# Fitting a minibinder to 2-hydroxymuconic semialdehyde hydrolase

The binder covers the N-terminal tail and first strand of 2-hydroxymuconic semialdehyde hydrolase from Pseudomonadota, along with neighbouring loops and helices. It is a 69-residue minibinder whose fourth strand pairs with that target strand. All structures and binding effects here are predicted by computer, not measured in a laboratory.

Target sequence: MPLFEDLEFSIDGHRVAYIEGGKGYPLLMIHGSGPGASTLGNWSRVLGPLSERYHVHAMDLIGFGKSDRKKSEPFFDLDLWIRQCKAMLAKIPGEKVGIIAHSISASLALQVAASESRVGQVLTTGAMGAKFTVNEGTVACWTFPETRADLKKAIGFLINDKSLIDDAYLDARVKVLHEDPTYKDYFSRMFAGDRQRYADQAIIDPSVLARIKCPVTMLHGRVDEPFPPATTLKLADHIPQADVVLLANCSHSVALERTDALLSAAHTLFPQPQ

Starting binder: MVDRPDPADLPGLEVRLSDDVVLVPNGADPDYVTVQRTDGRRALTLPRLADDDEAAWALVARALDRLRR

Predicted starting complex, target first:
Amino acid sequence: MPLFEDLEFSIDGHRVAYIEGGKGYPLLMIHGSGPGASTLGNWSRVLGPLSERYHVHAMDLIGFGKSDRKKSEPFFDLDLWIRQCKAMLAKIPGEKVGIIAHSISASLALQVAASESRVGQVLTTGAMGAKFTVNEGTVACWTFPETRADLKKAIGFLINDKSLIDDAYLDARVKVLHEDPTYKDYFSRMFAGDRQRYADQAIIDPSVLARIKCPVTMLHGRVDEPFPPATTLKLADHIPQADVVLLANCSHSVALERTDALLSAAHTLFPQPQ
Amino acid sequence: MVDRPDPADLPGLEVRLSDDVVLVPNGADPDYVTVQRTDGRRALTLPRLADDDEAAWALVARALDRLRR
């Protein structure tokens, strides 16, 4: 049963919140960017099981969860988030560190893996980082939901099995979104304007991808409309050691809908304790 | 010994577990709680387990014991 230490560090004047638990091969876990996204919201079903085998570190990106928000725009800031990933990596002990990264954070993790020899493996879910055309689902994911009905619709793009979107789940997400009344304005300014701009900023040059030397396993839901599976396939074409698994009956929320597949991939990809 | 609070009340309330340790809502996710020292030095995050079960209380007791060391 998991107990996680609540910890923090600073990078560029911003406090980063993270949790740490378990023993074994060190992992860094990085959540996605939907409204109210956080370590706990993204990784809730896998944190416990992973901490039984691994030394888990899971951080909130600047602008999300318990981490600081930027004081001035742009609030969508990939360069800062890459520096945040590198700073967190430097705090994690051990010769090598495995990374688990969802959605936009897959772009962060792959770029870090291309430059940091301490990245031992990367496991992605619902990756961004190659060209795709933003659609209704993408826009919904990057729009603060004004009502419970708007929230249900947005989650419906992210989760294929609608039975997972019950009243208890929705009530919990509503609480997260409204706990801090200033969050709506911050999130809306992070993704202001044409959402295609943010998808395009996450694109990784193929020459950067080609420098990734570590093993990579990429999981993607087959029915992920907001962030199409073709994006993962395009990334893998340029990564020498990438394996791809397209998951049946799964949309964007891989850790939630296919917890089994994520845990199995992690157990294969990351070293076991002796 | 600490009196056992109702697990259903944990997300919304601060519960004193000892002179030095409180249980509070996590603040980031209602399916989690935080057990923290009142002096602000350490905090632990743990899942909110099923109501009225011994596993939930065993986990809280482990958190309390860890924070007292």

Each mutant is compared with the parent, the best design so far. Mutations are always in the binder.

## 1. Position 55

Problem: What does A to R at position 55, in the helix, do?

Solution: It is expected to help. Alanine has no lasting target contact, whereas the longer arginine grazes target M1. So faint a contact hardly explains the gain. R55 joins the parent.

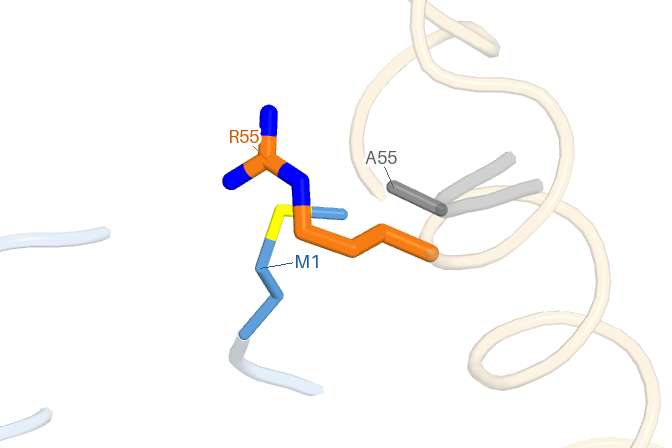
A to R at position 55 near target M1, with the old side chain gray, the new one orange and the target blue. Each close-up shows one of several predicted models, with close polar atoms joined by dashes; the discussion ignores those that don't recur across predictions.

## 2. Position 66

Problem: How does R to N at position 66, late in the helix, fare?

Solution: Little change is expected. Arginine's salt bridge to target E5 gives way to a light touch on target L3, and binder T45 loses a backbone hydrogen bond to target D6. The bridge appears dispensable, though the parent keeps R66.

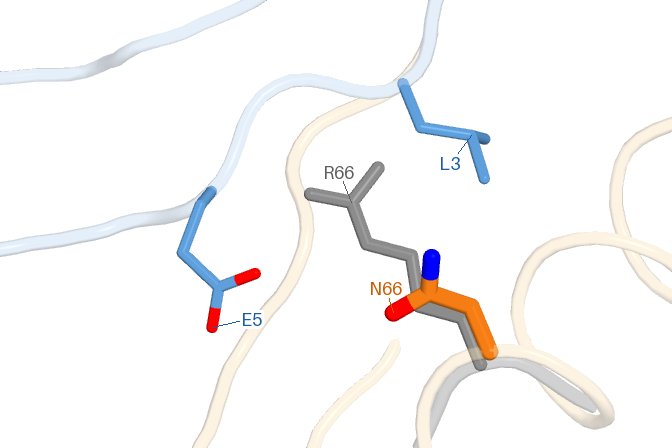
R to N at position 66, with target L3 and E5.

## 3. Position 45

Problem: What follows from T to R at position 45, in the fourth strand?

Solution: This is expected to hurt badly, and no reliable bound arrangement emerges. Threonine pairs its backbone with target F4, hydrogen-bonds to D6 and rests against L40. Arginine may be too large for this spot. T45 stays.

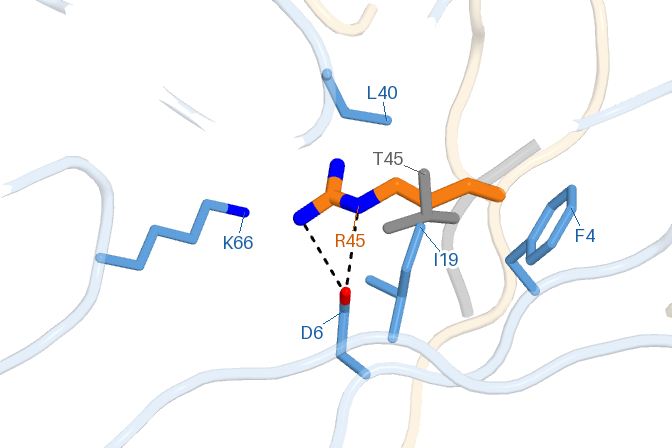
T to R at position 45, with target F4, D6 and L40.

## 4. Position 28

Problem: What is the effect of A to D at loop position 28?

Solution: The mutation is expected to help and is carried forward. Alanine only brushes target S38, L40 and V176. Aspartate nestles against S38 and L40, forms a salt bridge with K66 and makes a backbone hydrogen bond to R173. Binder N26 also gains a hydrogen bond to K66. These gains probably outweigh repulsion from nearby target D60.

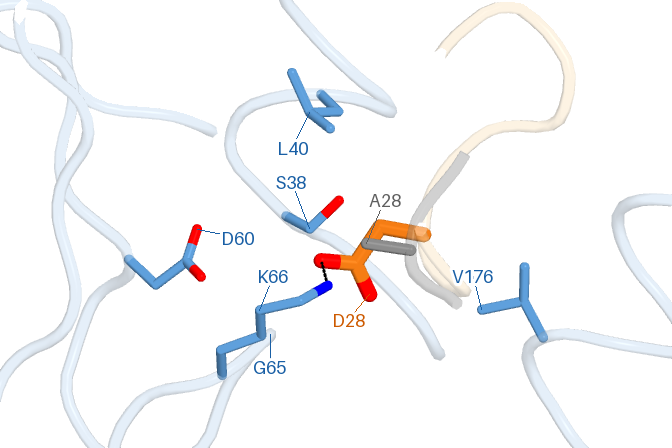
A to D at position 28, with target S38, L40, D60 and K66.

## 5. Position 44

Problem: How does the fourth strand respond to L to N at position 44?

Solution: The swap is expected to hurt severely. Leucine lies against target E5, while the mutant cannot be placed with confidence. Asparagine is polar and a poor strand former, so it may weaken both packing and pairing. The parent retains leucine.

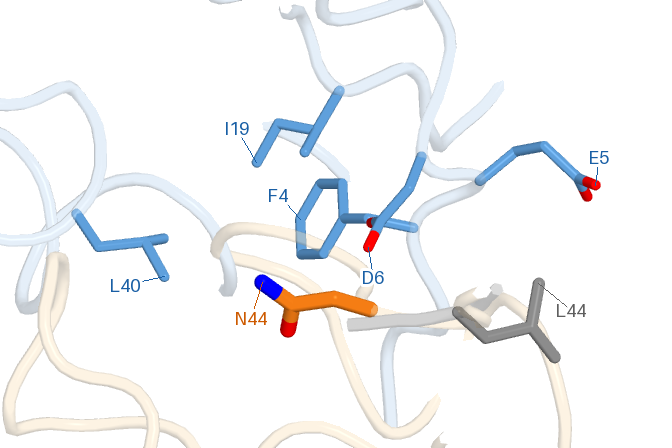
L to N at position 44, overlaid on the parent's pose, with target F4, E5 and D6.

## 6. Positions 47, 59 and 63

Problem: What happens with P to Q at position 47, L to P at position 59 and A to I at position 63?

Solution: Together they are expected to hurt greatly, leaving the pose uncertain. In the parent, strand residue P47 meets target P2, while on the helix L59 covers target M1 and L3, and A63 skims L3. Proline could disrupt the helix, but no mutation can be singled out. None is kept.

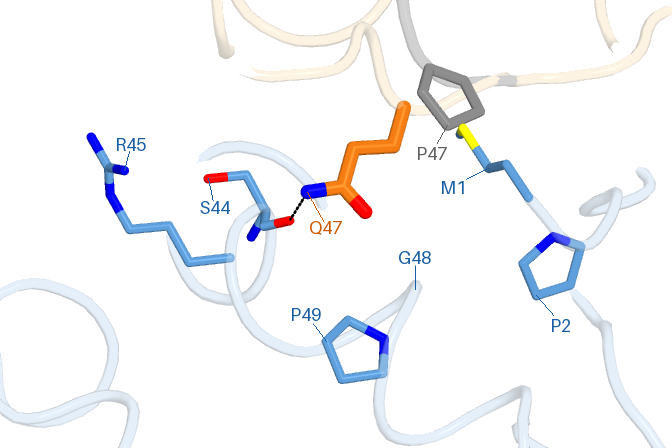
P to Q at position 47, with target M1, P2 and S44.

## 7. Position 49

Problem: What comes of L to N at loop position 49?

Solution: Expect it to hurt considerably. Leucine sits against target M1, but asparagine finds no lasting partner, and binder T45 loses touch with target L40. A polar amide probably cannot replace the hydrophobic cover for methionine. L49 remains.

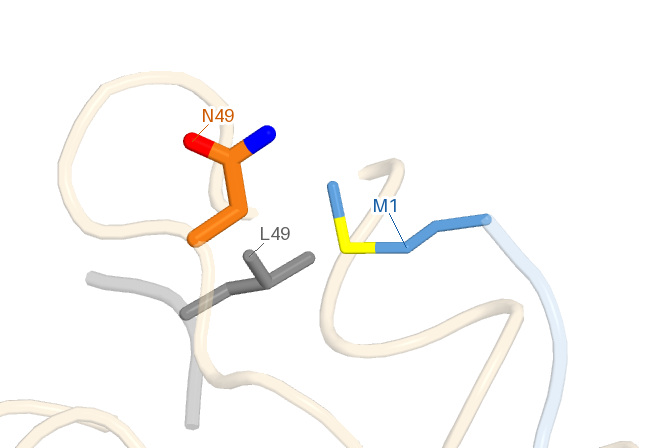
L to N at position 49, with target M1.

## 8. Position 56

Problem: How does A to F at helix position 56 compare?

Solution: It is expected to help, so F56 enters the parent. Neither residue steadily contacts the target. Elsewhere, binder P11 gains a backbone hydrogen bond to target K175, and binder R62 loses one to the backbone of target M1. The contacts offer no clear explanation.

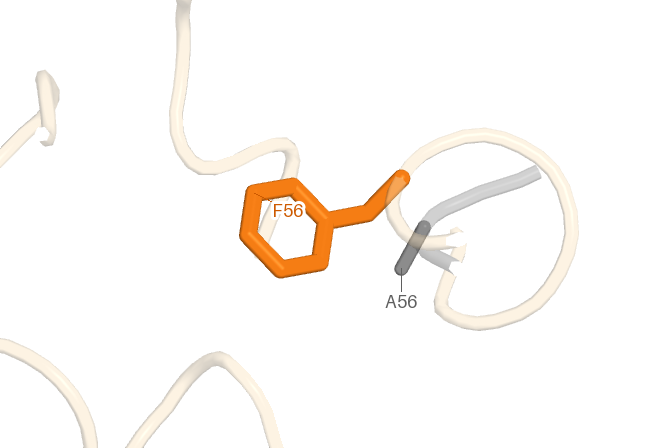
A to F at position 56, with no target residue close enough to draw.

## 9. Position 55

Problem: What does the reversal, R to A at position 55, do?

Solution: No real difference is expected. Only the faint contact with target M1 disappears. Arginine's earlier benefit may therefore depend on the surrounding sequence. The parent keeps R55.

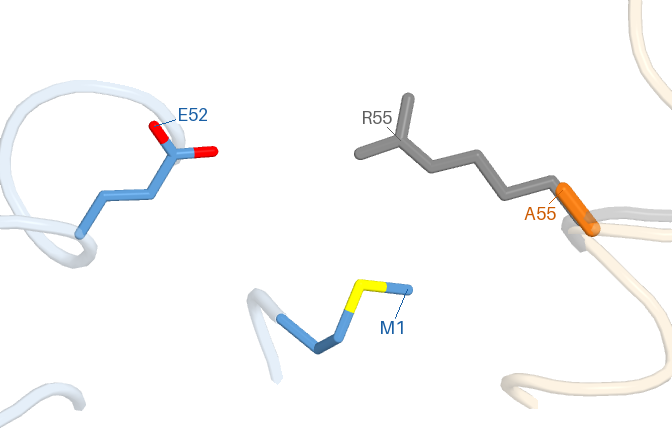
R to A at position 55, with target M1 and E52.

## 10. Position 63

Problem: What results from A to M at helix position 63?

Solution: Methionine is expected to hurt sharply. It presses on target L3, which alanine only skims, and binder L44 and R66 also gain contact there. However, binder L46 loses L3, and binder D28 and T45 lose target L40. The extra bulk seems to shift the binder, so A63 stays.

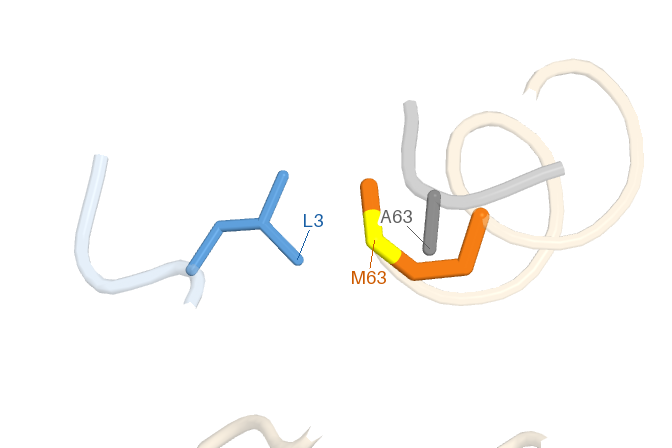
A to M at position 63, with target L3.

## 11. Position 66

Problem: How does R to L at position 66 turn out?

Solution: It is expected neither to help nor to hurt. Leucine trades the salt bridge with target E5 for a glancing contact with L3, and binder P11 loses its bond to target K175. As with asparagine, the position seems tolerant. The parent is unchanged.

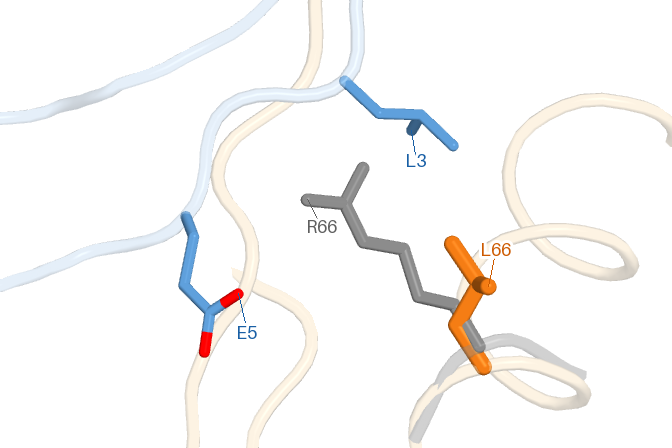
R to L at position 66, with target L3 and E5.

## 12. Position 45

Problem: What does T to F at position 45 bring?

Solution: The ring is expected to hurt heavily, with no trustworthy pose predicted. Phenylalanine lacks threonine's hydroxyl for target D6 and probably crowds the space beside L40. Threonine is retained.

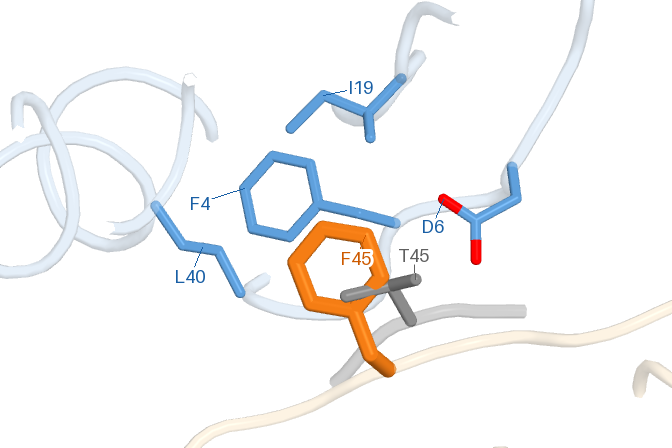
T to F at position 45, with target F4, D6 and L40.

## 13. Position 45

Problem: And what about T to K at position 45?

Solution: Lysine is expected to hurt, though less than arginine or phenylalanine. It preserves contact with target F4 and L40 and forms a salt bridge with D6. Binder D29 and Y32 gain contacts, but N26 loses target L40 and K66, and P11 loses target K175. A slender, flexible chain may fit only by displacing its neighbours. T45 stays.

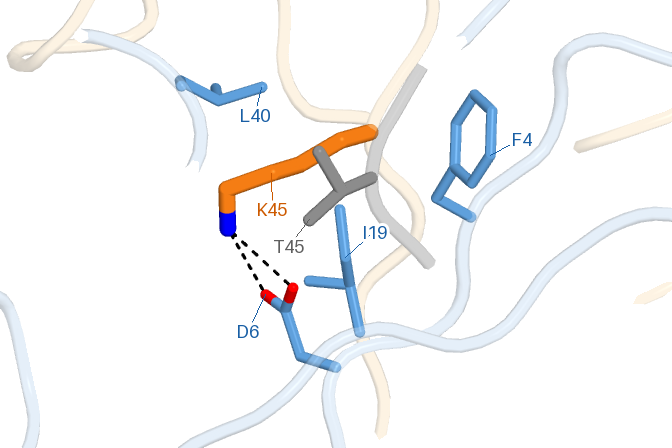
T to K at position 45, with target F4, D6 and L40.

## 14. Position 29

Problem: What is the result of D to E at loop position 29?

Solution: The expected effect is neutral. Glutamate keeps aspartate's contact with target L40, reaches S44 and forms a salt bridge with R173. Binder D28 gains a backbone bond to R173 but slips off L40, so gains and losses may cancel. D29 remains.

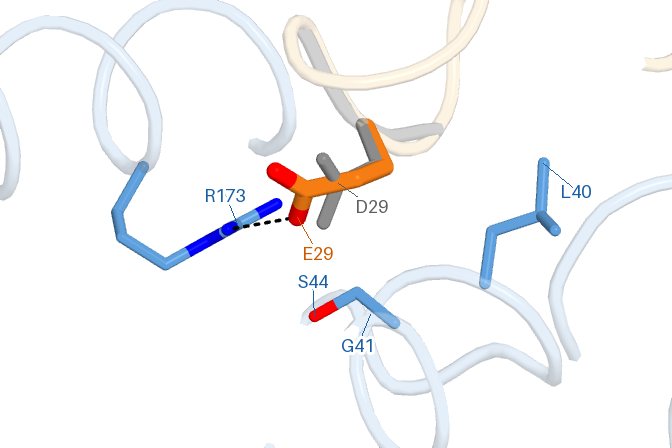
D to E at position 29, with target L40, S44 and R173.

## 15. Positions 44, 50 and 53

Problem: How do L to F at position 44, A to L at position 50 and D to P at position 53 fare?

Solution: The combination is expected to help, and all three are kept. Where leucine meets only target E5, phenylalanine spans L3, F4 and E5, although binder L59 loses L3. Loop position 50 and helix position 53 make no lasting target contact before or after. The ring's broader reach is a plausible cause, but its contribution is not isolated.

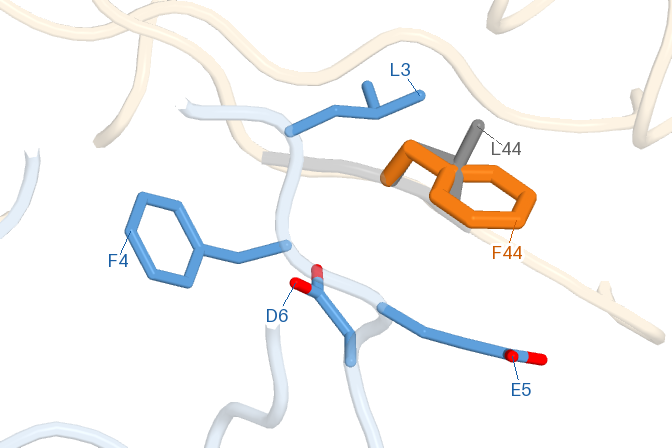
L to F at position 44, with target L3, F4, E5 and D6.

## The final design

Mutant 15 is the best overall, predicted to bind far better than the start, with a confidently modelled interface. It carries D28, F44, L50, P53, R55 and F56, and its R55 forms a salt bridge with target E52.

Final binder: MVDRPDPADLPGLEVRLSDDVVLVPNGDDPDYVTVQRTDGRRAFTLPRLLDDPERFWALVARALDRLRR

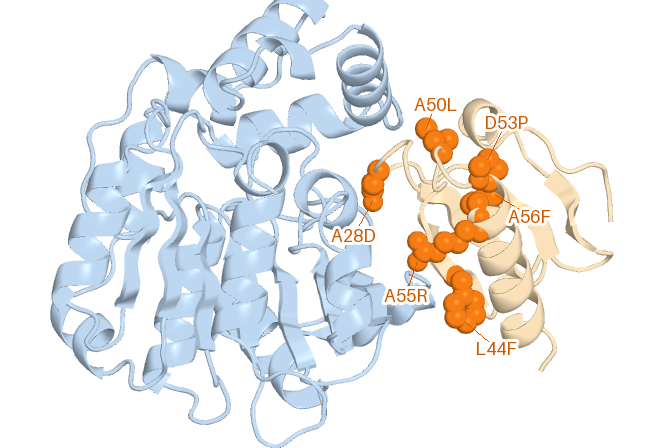
The final complex, with the target pale blue, the binder pale orange and side chains that differ from the start as orange spheres.

## What this target wants

The predictions favor a strand paired with target F4 and D6 through binder positions 45 and 43. Position 45 does best with compact threonine, which bonds to D6 and touches L40. Position 44 suits a hydrophobic side chain, leucine or phenylalanine.

Around the target's N-terminal tail, they favor keeping binder L46, P47, L49 and L59, with a small alanine at 63. In the binder loop, aspartate at 28 complements target K66, while N26, D29 and Y32 surround target L40.

Binder positions 29 and 66 tolerate the replacements tried, and a salt bridge alone promises no gain. The predictions argue against long or bulky residues at 45, asparagine at 44 or 49, and methionine at 63.